# Side-chain replacements in a minibinder against MsrA

The starting design was a 63-residue, three-helix minibinder, modelled with its N-terminal loop, its second and third helices and the loop between them against peptide methionine sulfoxide reductase MsrA. All structures and binding outcomes here are computed predictions, with no affinity measurements behind them.

Target sequence: MTIAIFGGGCFWGVEAAFRSIEGVQGTTVGFCGGSTSHPSYSDVCSGRTGHAEVVRIDYDPDEISYDALLDIFWNCHDPSQKNRQGPDIGPQYRSVIFCKDQDQRKAAEASRARLQASGRHGEIATSIEMASAFWVADTTHQQYFEKHGIAAGRRSF

Starting design: MPLRYKELSEEQKREVRRAIREARRELRRRGVHSYYLLLVAAYRRAPGYFRAIHDVIEEEMRQ

A model of the two together, with the target as the first chain:
């Protein structure tokens, strides 16, 4: 069991993108990369803490690779946007990968380079940084999509 | 704080509605009727608009 940490806009949506993936054992939304300790959601929303909204993904590397998680990450947001994601403006919404070790950093840099070379987006703005302290967001933010549930419909065929 | 649908510009509202319409059309061709999958498919078509897409789909579900 190991972890990955990504930011790609509002963490409610990014968390949802990962929760249905086989090999993902758990997700926790929070804050990372800023200068303040124990930030509240409102602190981060000020845009002055330096923190990004992020999802910490607990995964089994024997079931899903970090590269597969990176592919999911690239497909759940627009990585060419700087300090925003869609209508949400602020550095807390930036595209960012927080790496726990050098192996993750090398993989993230290679994956970003391949995405850049593909021409699928304009200039990729995603920053790749070594992880700092991860601050867990209040429980009201965890699994937000599921807790504010959309009623079950028919499954896809 | 992520923006609600009604806080969006008219252009942004049109982008959200188009994303949902196109996602619904795709899912209907495959016989899919799940609102959860509609939300996911629409979000991929309009990244960053999660809260606004959720607002629209939730309102539709109430009717």
């Amino acid at each position: 069991m190991t972890i990955a940490i990504f930011g790609g806009g509002c963490f409610w949506g990014v968390e949802a993108a990962f929760r249905s993936i086989e090999g993902v054992q758990g997700t926790t939304v929070g804050f990372c990369g800023g200068s303040t300790s124990h930030p509240s959601y409102s602190d981060v929303c000020s845009g002055r803490t330096g923190h990004a909204e992020v999802v910490r993904i607990d995964y089994d590397p024997d079931e899903i690779s970090y590269d597969a998680l990176l592919d999911i990450f690239w497909n759940c947001h627009d990585p060419s946007q700087k300090n925003r994601q869609g209508p949400d403006i602020g550095p807390q919404y930036r595209s960012v990968i927080f790496c726990k070790d050098q192996d993750q950093r090398k993989a993230a840099e290679a994956s970003r380079a391949r995405l850049q070379a593909s021409g699928r987006h304009g200039e990729i703005a995603t920053s790749i940084e070594m992880a700092s302290a991860f601050w867990v967001a209040d429980t009201t933010h965890q699994q937000y999509f599921e807790k504010h549930g959309i009623a079950a419909g028919r499954r896809s065929f | 704080m992520p923006l609600r649908y009604k806080e969006l510009s008219e252009e942004q509202k049109r982008e959200v509605r188009r994303a949902i319409r196109e996602a619904r059309r795709e899912l209907r061709r495959r016989g899919v009727h799940s609102y959860y999958l509609l939300l996911v498919a629409a979000y991929r078509r309009a990244p960053g608009y999660f809260r606004a897409i959720h607002d629209v789909i939730e309102e539709e579900m109430r009717q």

Binder M1 and P2 lay against target Y41, C10 and W12, while binder L3, L8 and Y49 gathered around target P87. Binder Y35, Y36, L39, F50, H54 and M61 covered the patch formed by target F145 and I150. Each mutant was made from, and compared with, the best design so far, called the incumbent.

## 1. M1Y/G48S

M1Y/G48S was predicted to be severely damaging. Binder M1 had rested on target Y41 and made a backbone hydrogen bond to Y93, while binder G48 had grazed the target's Q85–D88 loop. The mutant could not be placed reliably; added bulk at either site may have been responsible.

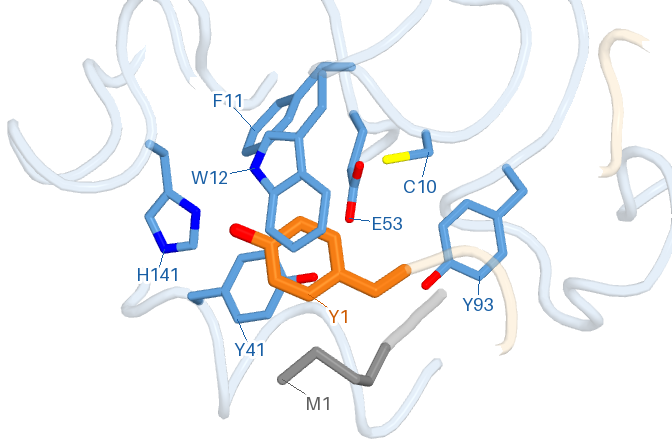
M1Y overlaid on the earlier pose near target W12, Y41 and Y93, with the old side chain gray, the new one orange and target residues blue. Here and below, any dashes link polar atoms that lie close in one sampled model; the discussion ignores those that don't recur across predictions.

## 2. H33R/E58M

H33R/E58M scored above the incumbent, and both replacements were kept. Neither original residue had touched the target consistently. Now binder R33, in a loop, brushed target R155 and F157, and binder M58, in helix 3, brushed target H148, G149 and I150. Either light contact could have helped.

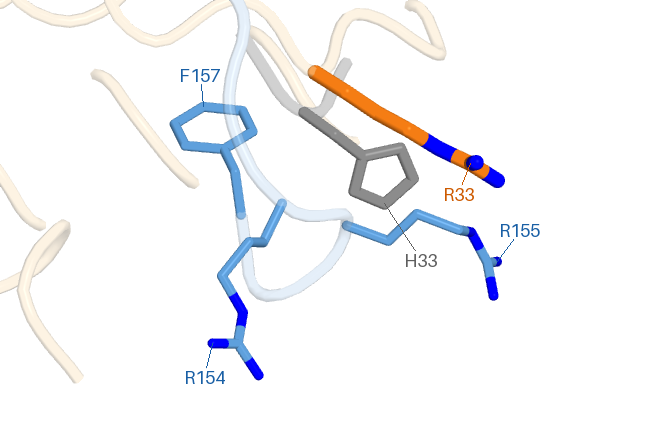
H33R beside target R154, R155 and F157.

## 3. G48D/F50E

G48D/F50E was predicted to impair binding greatly, and no dependable pose emerged. Binder F50, in helix 3, had lain against target G13 and F145, and binder G48 close to target D88. Burial of a carboxylate and repulsion between acids were both plausible causes.

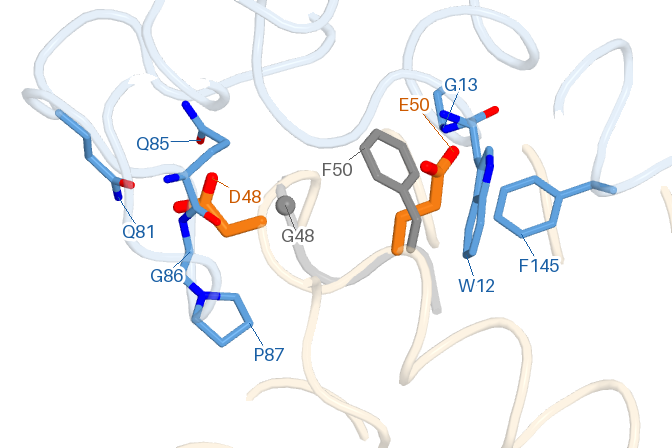
G48D/F50E overlaid on the earlier pose near target G13, P87 and F145.

## 4. Q63W

Q63W scored below the incumbent. The binder's last residue made no lasting target contact in either form. Elsewhere, binder P2 lost its packing against target W12, but nothing local explained the decline.

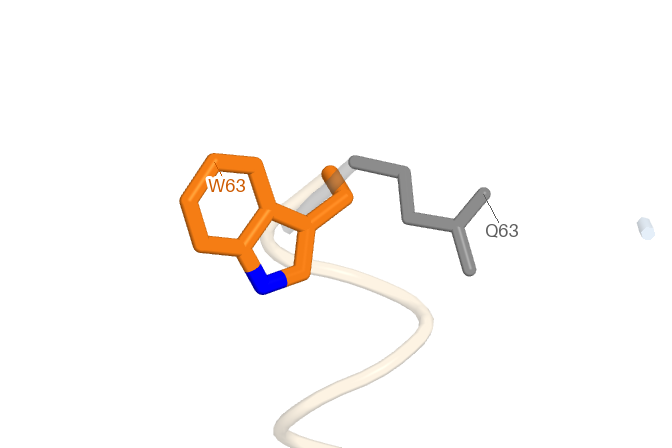
Q63W, with no target residue near enough to be drawn.

## 5. M1P/R24K

M1P/R24K was predicted to be advantageous and became the incumbent. Binder P1 settled against target C45, giving up methionine's contacts with target Y41 and Y93. In helix 1, binder K24 did not maintain arginine's packing against target F157, while binder Y36 gained contacts with target A16, I150 and A151. A compact, rigid terminus may have seated better, although neither replacement was tested alone.

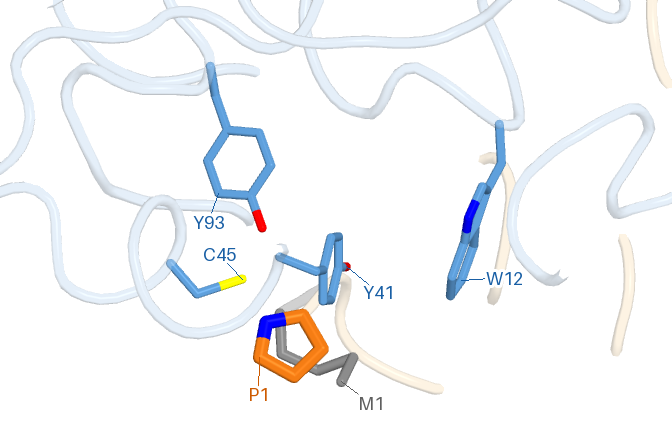
M1P among target W12, Y41, C45 and Y93.

## 6. L8M

L8M scored far below the incumbent. Both side chains reached from the binder's first loop to target P87, but binder Y36 lost target A16 and E146 as other contacts formed. Branched leucine may have steadied the loop better than flexible methionine, though the contacts hardly explained so large a drop.

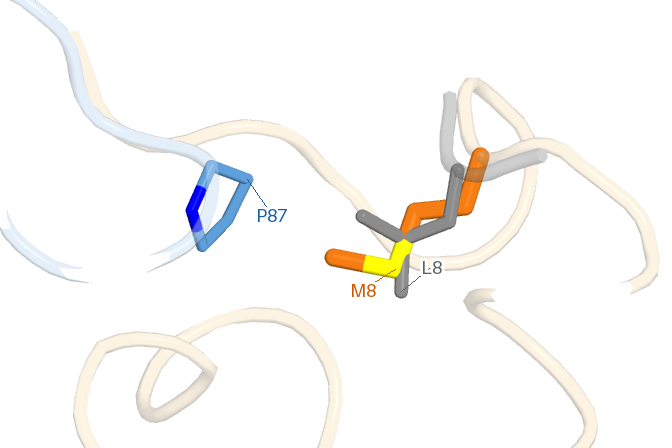
L8M beside target P87.

## 7. H54L

H54L was predicted to be tolerated, scoring about level with the incumbent, which stayed in place. In helix 3, binder H54 had touched target F145, H148 and I150 and hydrogen-bonded to the H148 backbone. Leucine leaned on target Y144 instead. The hydrogen bond thus appeared dispensable, perhaps because new nonpolar packing compensated.

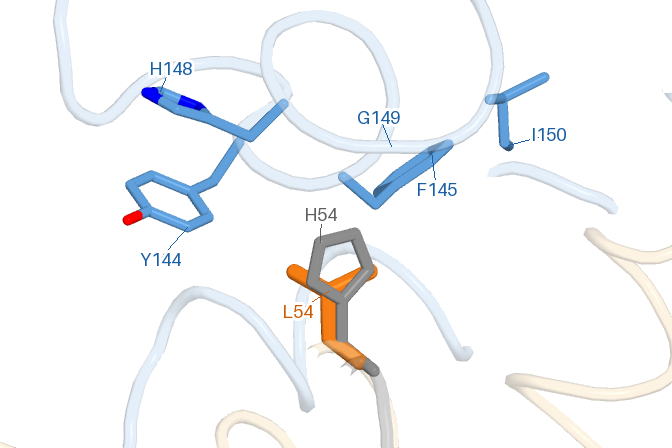
H54L near target Y144, F145, H148 and I150.

## 8. H54Y

H54Y was predicted to be strongly damaging. Tyrosine reached target Y144, F145 and H148, but lost I150 and the hydrogen bond. Since leucine had shed both without penalty, the larger ring or its hydroxyl was the likelier problem.

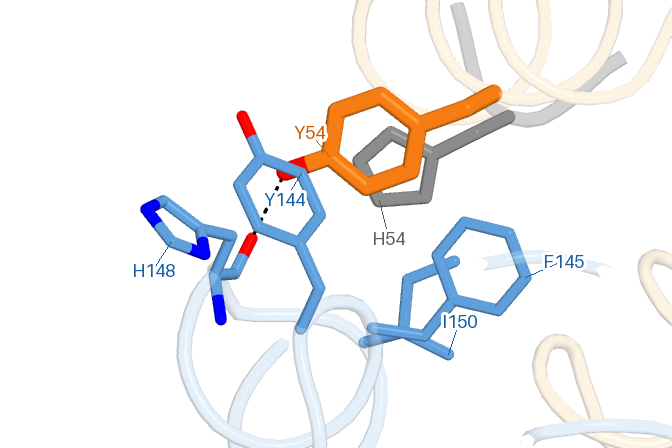
H54Y near target Y144, F145, H148 and I150.

## 9. F50S

F50S was predicted to improve binding greatly and was carried forward. Serine kept the contact with target F145 but released G13, which binder Y43 took up. Removing an interface aromatic is often costly; here the smaller side chain may have relieved crowding and let helix 2 settle against the target.

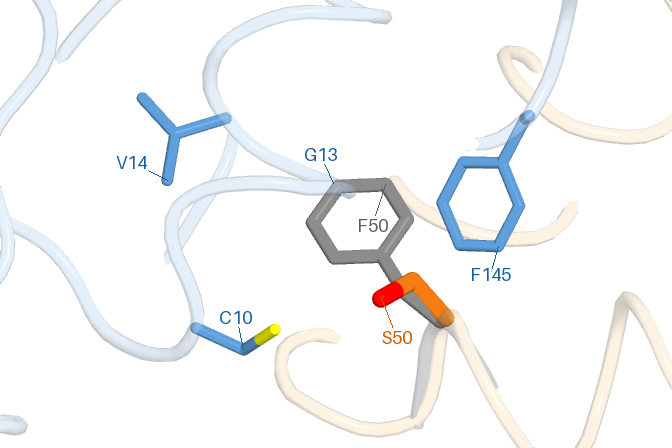
F50S near target C10, G13, V14 and F145.

## 10. L27M

With L27M, the design scored below the incumbent. Either side chain reached from helix 1 to target F157, but contacts shifted elsewhere: binder P2 left target W12, and binder Y36 lost target I150 and a hydrogen bond to the A16 backbone. The cost may have come from this altered seating.

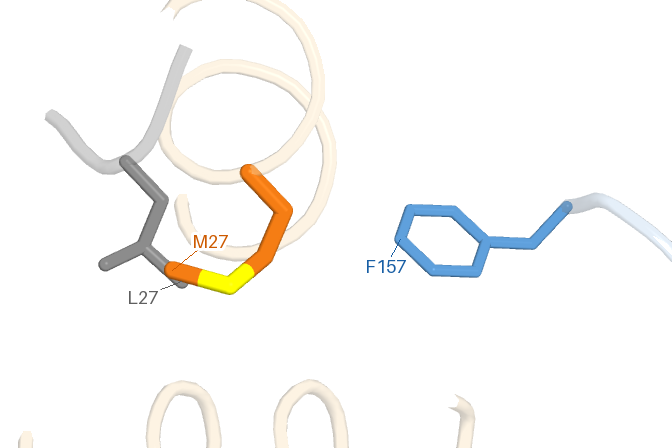
L27M beside target F157.

## 11. V40Y/H54Y

V40Y/H54Y fell far below the incumbent. Binder position 40, in helix 2, still touched target A16, but binder Y36 lost its hydrogen bond there. Binder Y54 again gave up target I150 and the bond to H148. H54Y had been damaging alone, so the effect of V40Y remained uncertain.

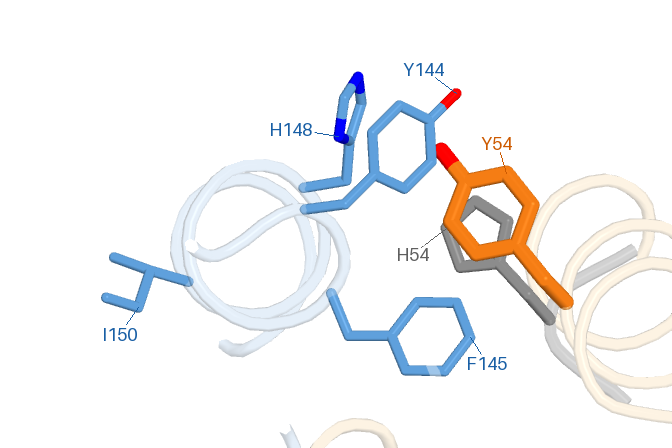
H54Y in the double mutant, near target Y144, F145, H148 and I150.

## 12. P2W/M58H

P2W/M58H was predicted to impair binding severely. Binder P2 had fitted against target C10 and W12, and binder M58 by now lay against target G149 and I150. No reliable placement was found. Tryptophan may have been too large, or histidine too polar.

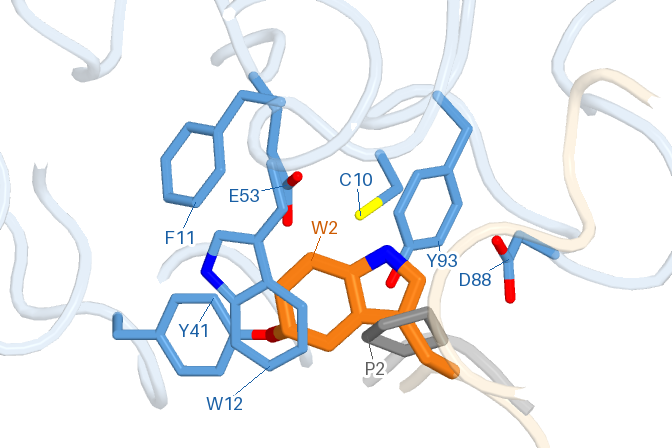
P2W among target C10, W12, Y41 and Y93.

## 13. P2I/Y35D

P2I/Y35D scored far below the incumbent, leaving the pose uncertain. Isoleucine removed the proline ring beside target C10 and W12, while aspartate removed a helix 2 aromatic that had spanned target R155, S156 and F157. Either loss could have unsettled the interface.

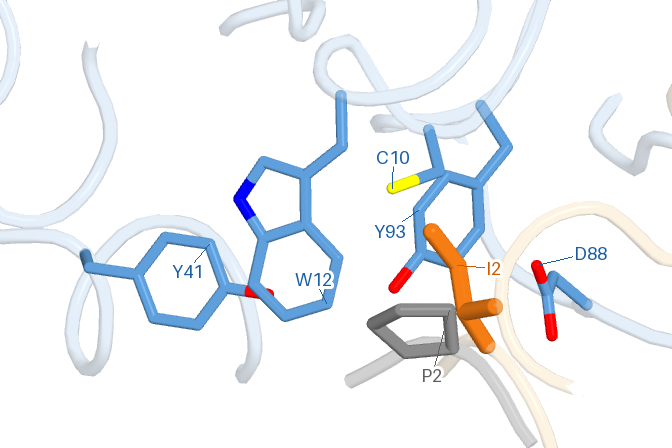
P2I overlaid on the earlier pose near target C10, W12 and Y93.

## 14. R33K

R33K was predicted to be damaging. In the incumbent, binder R33 hydrogen-bonded to the backbone of target F157 through both its main chain and its side chain. Lysine merely rested against target S156. With charge conserved, the result suggested that arginine's hydrogen-bonding geometry mattered.

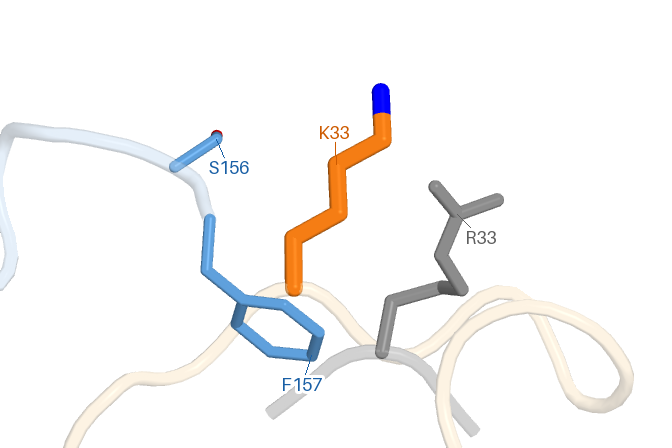
R33K beside target S156 and F157.

## 15. L38K/Y49E

For L38K/Y49E, a large loss of binding was predicted, with no trustworthy pose. Binder L38, in helix 2, had met target F157, and the binder's loop residue Y49 had covered target G86 and P87. Both replacements brought charge to largely nonpolar surfaces, a likely mismatch at either site.

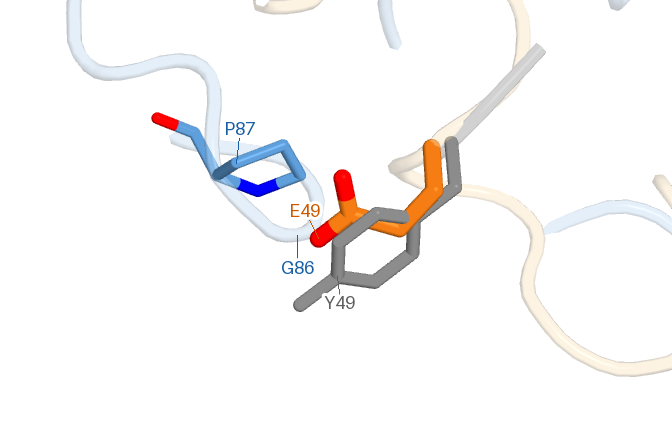
Y49E overlaid on the earlier pose beside target G86 and P87.

## 16. P1M/L39V

P1M/L39V scored far below the incumbent. Methionine returned from target C45 to Y41 and Y93, while the shorter valine in helix 2 kept target F145 but no longer reached I150. Binder Y36 and H54 also lost their hydrogen bonds. The result fitted a preference for proline, but valine could equally have caused it.

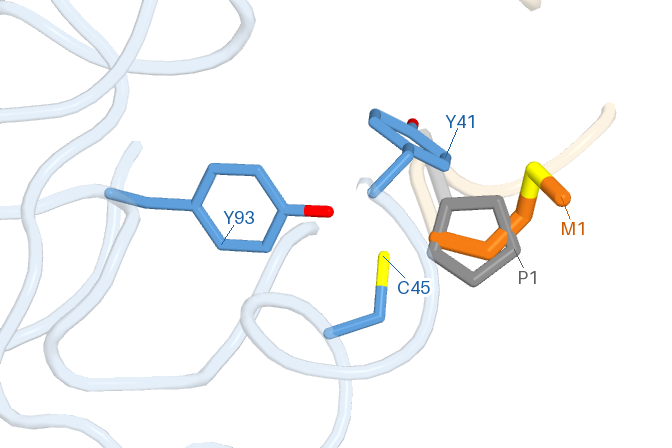
P1M among target Y41, C45 and Y93.

## 17. Y36A/M61Y

Y36A/M61Y was predicted to be highly damaging. Binder Y36 had bridged target A16, E146 and I150 from helix 2, hydrogen-bonding to the A16 backbone; alanine only skimmed I150. Binder Y61, in helix 3, preserved methionine's contacts with target R155, although binder H54 lost its hydrogen bond. Truncating Y36 seemed the likelier cause, but it was not isolated.

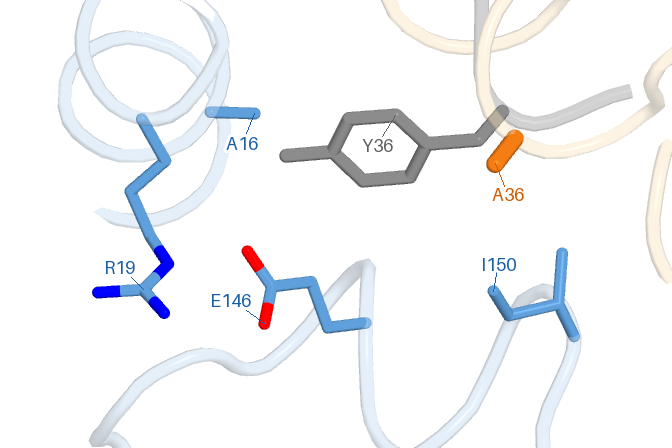
Y36A near target A16, R19, E146 and I150.

## The final design and what the target favors

The best design was mutant 9, carrying M1P/R24K/H33R/F50S/E58M. It scored far above the start, and its interface was predicted with confidence.

Final design: PPLRYKELSEEQKREVRRAIREAKRELRRRGVRSYYLLLVAAYRRAPGYSRAIHDVIMEEMRQ

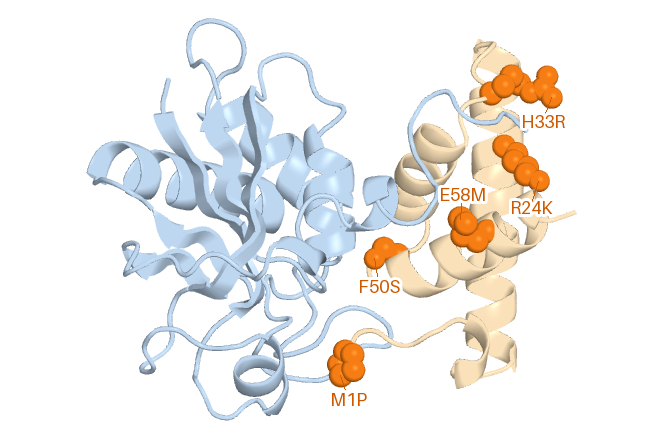
The final complex, with the target pale blue, the binder pale orange and side chains that differ from the start as orange spheres.

The predictions favor a compact binder N-terminus, with P1 against target C45 and P2 against target C10 and W12, and nonpolar cover for target P87 from binder L3, L8 and Y49. At the center they favor small, neutral serine over phenylalanine at binder position 50, the only single replacement that improved the design.

Around target F145 and I150, the preferred binder offers hydrophobic L39, I57 and M58, a tyrosine at 36 that also reaches target A16, and histidine or leucine at 54. Target F157 is enclosed by binder K24, L27, R28, Y35 and L38, with arginine at 33 bonding to its backbone.

The predictions argue against tyrosine at binder position 54, methionine at 8 or 27, lysine at 33 and tryptophan at 63. Less certainly, because the replacements came in pairs, they disfavor charge at 35, 38, 48, 49 or 50, extra bulk at 1 or 2, and shorter side chains at 36 or 39.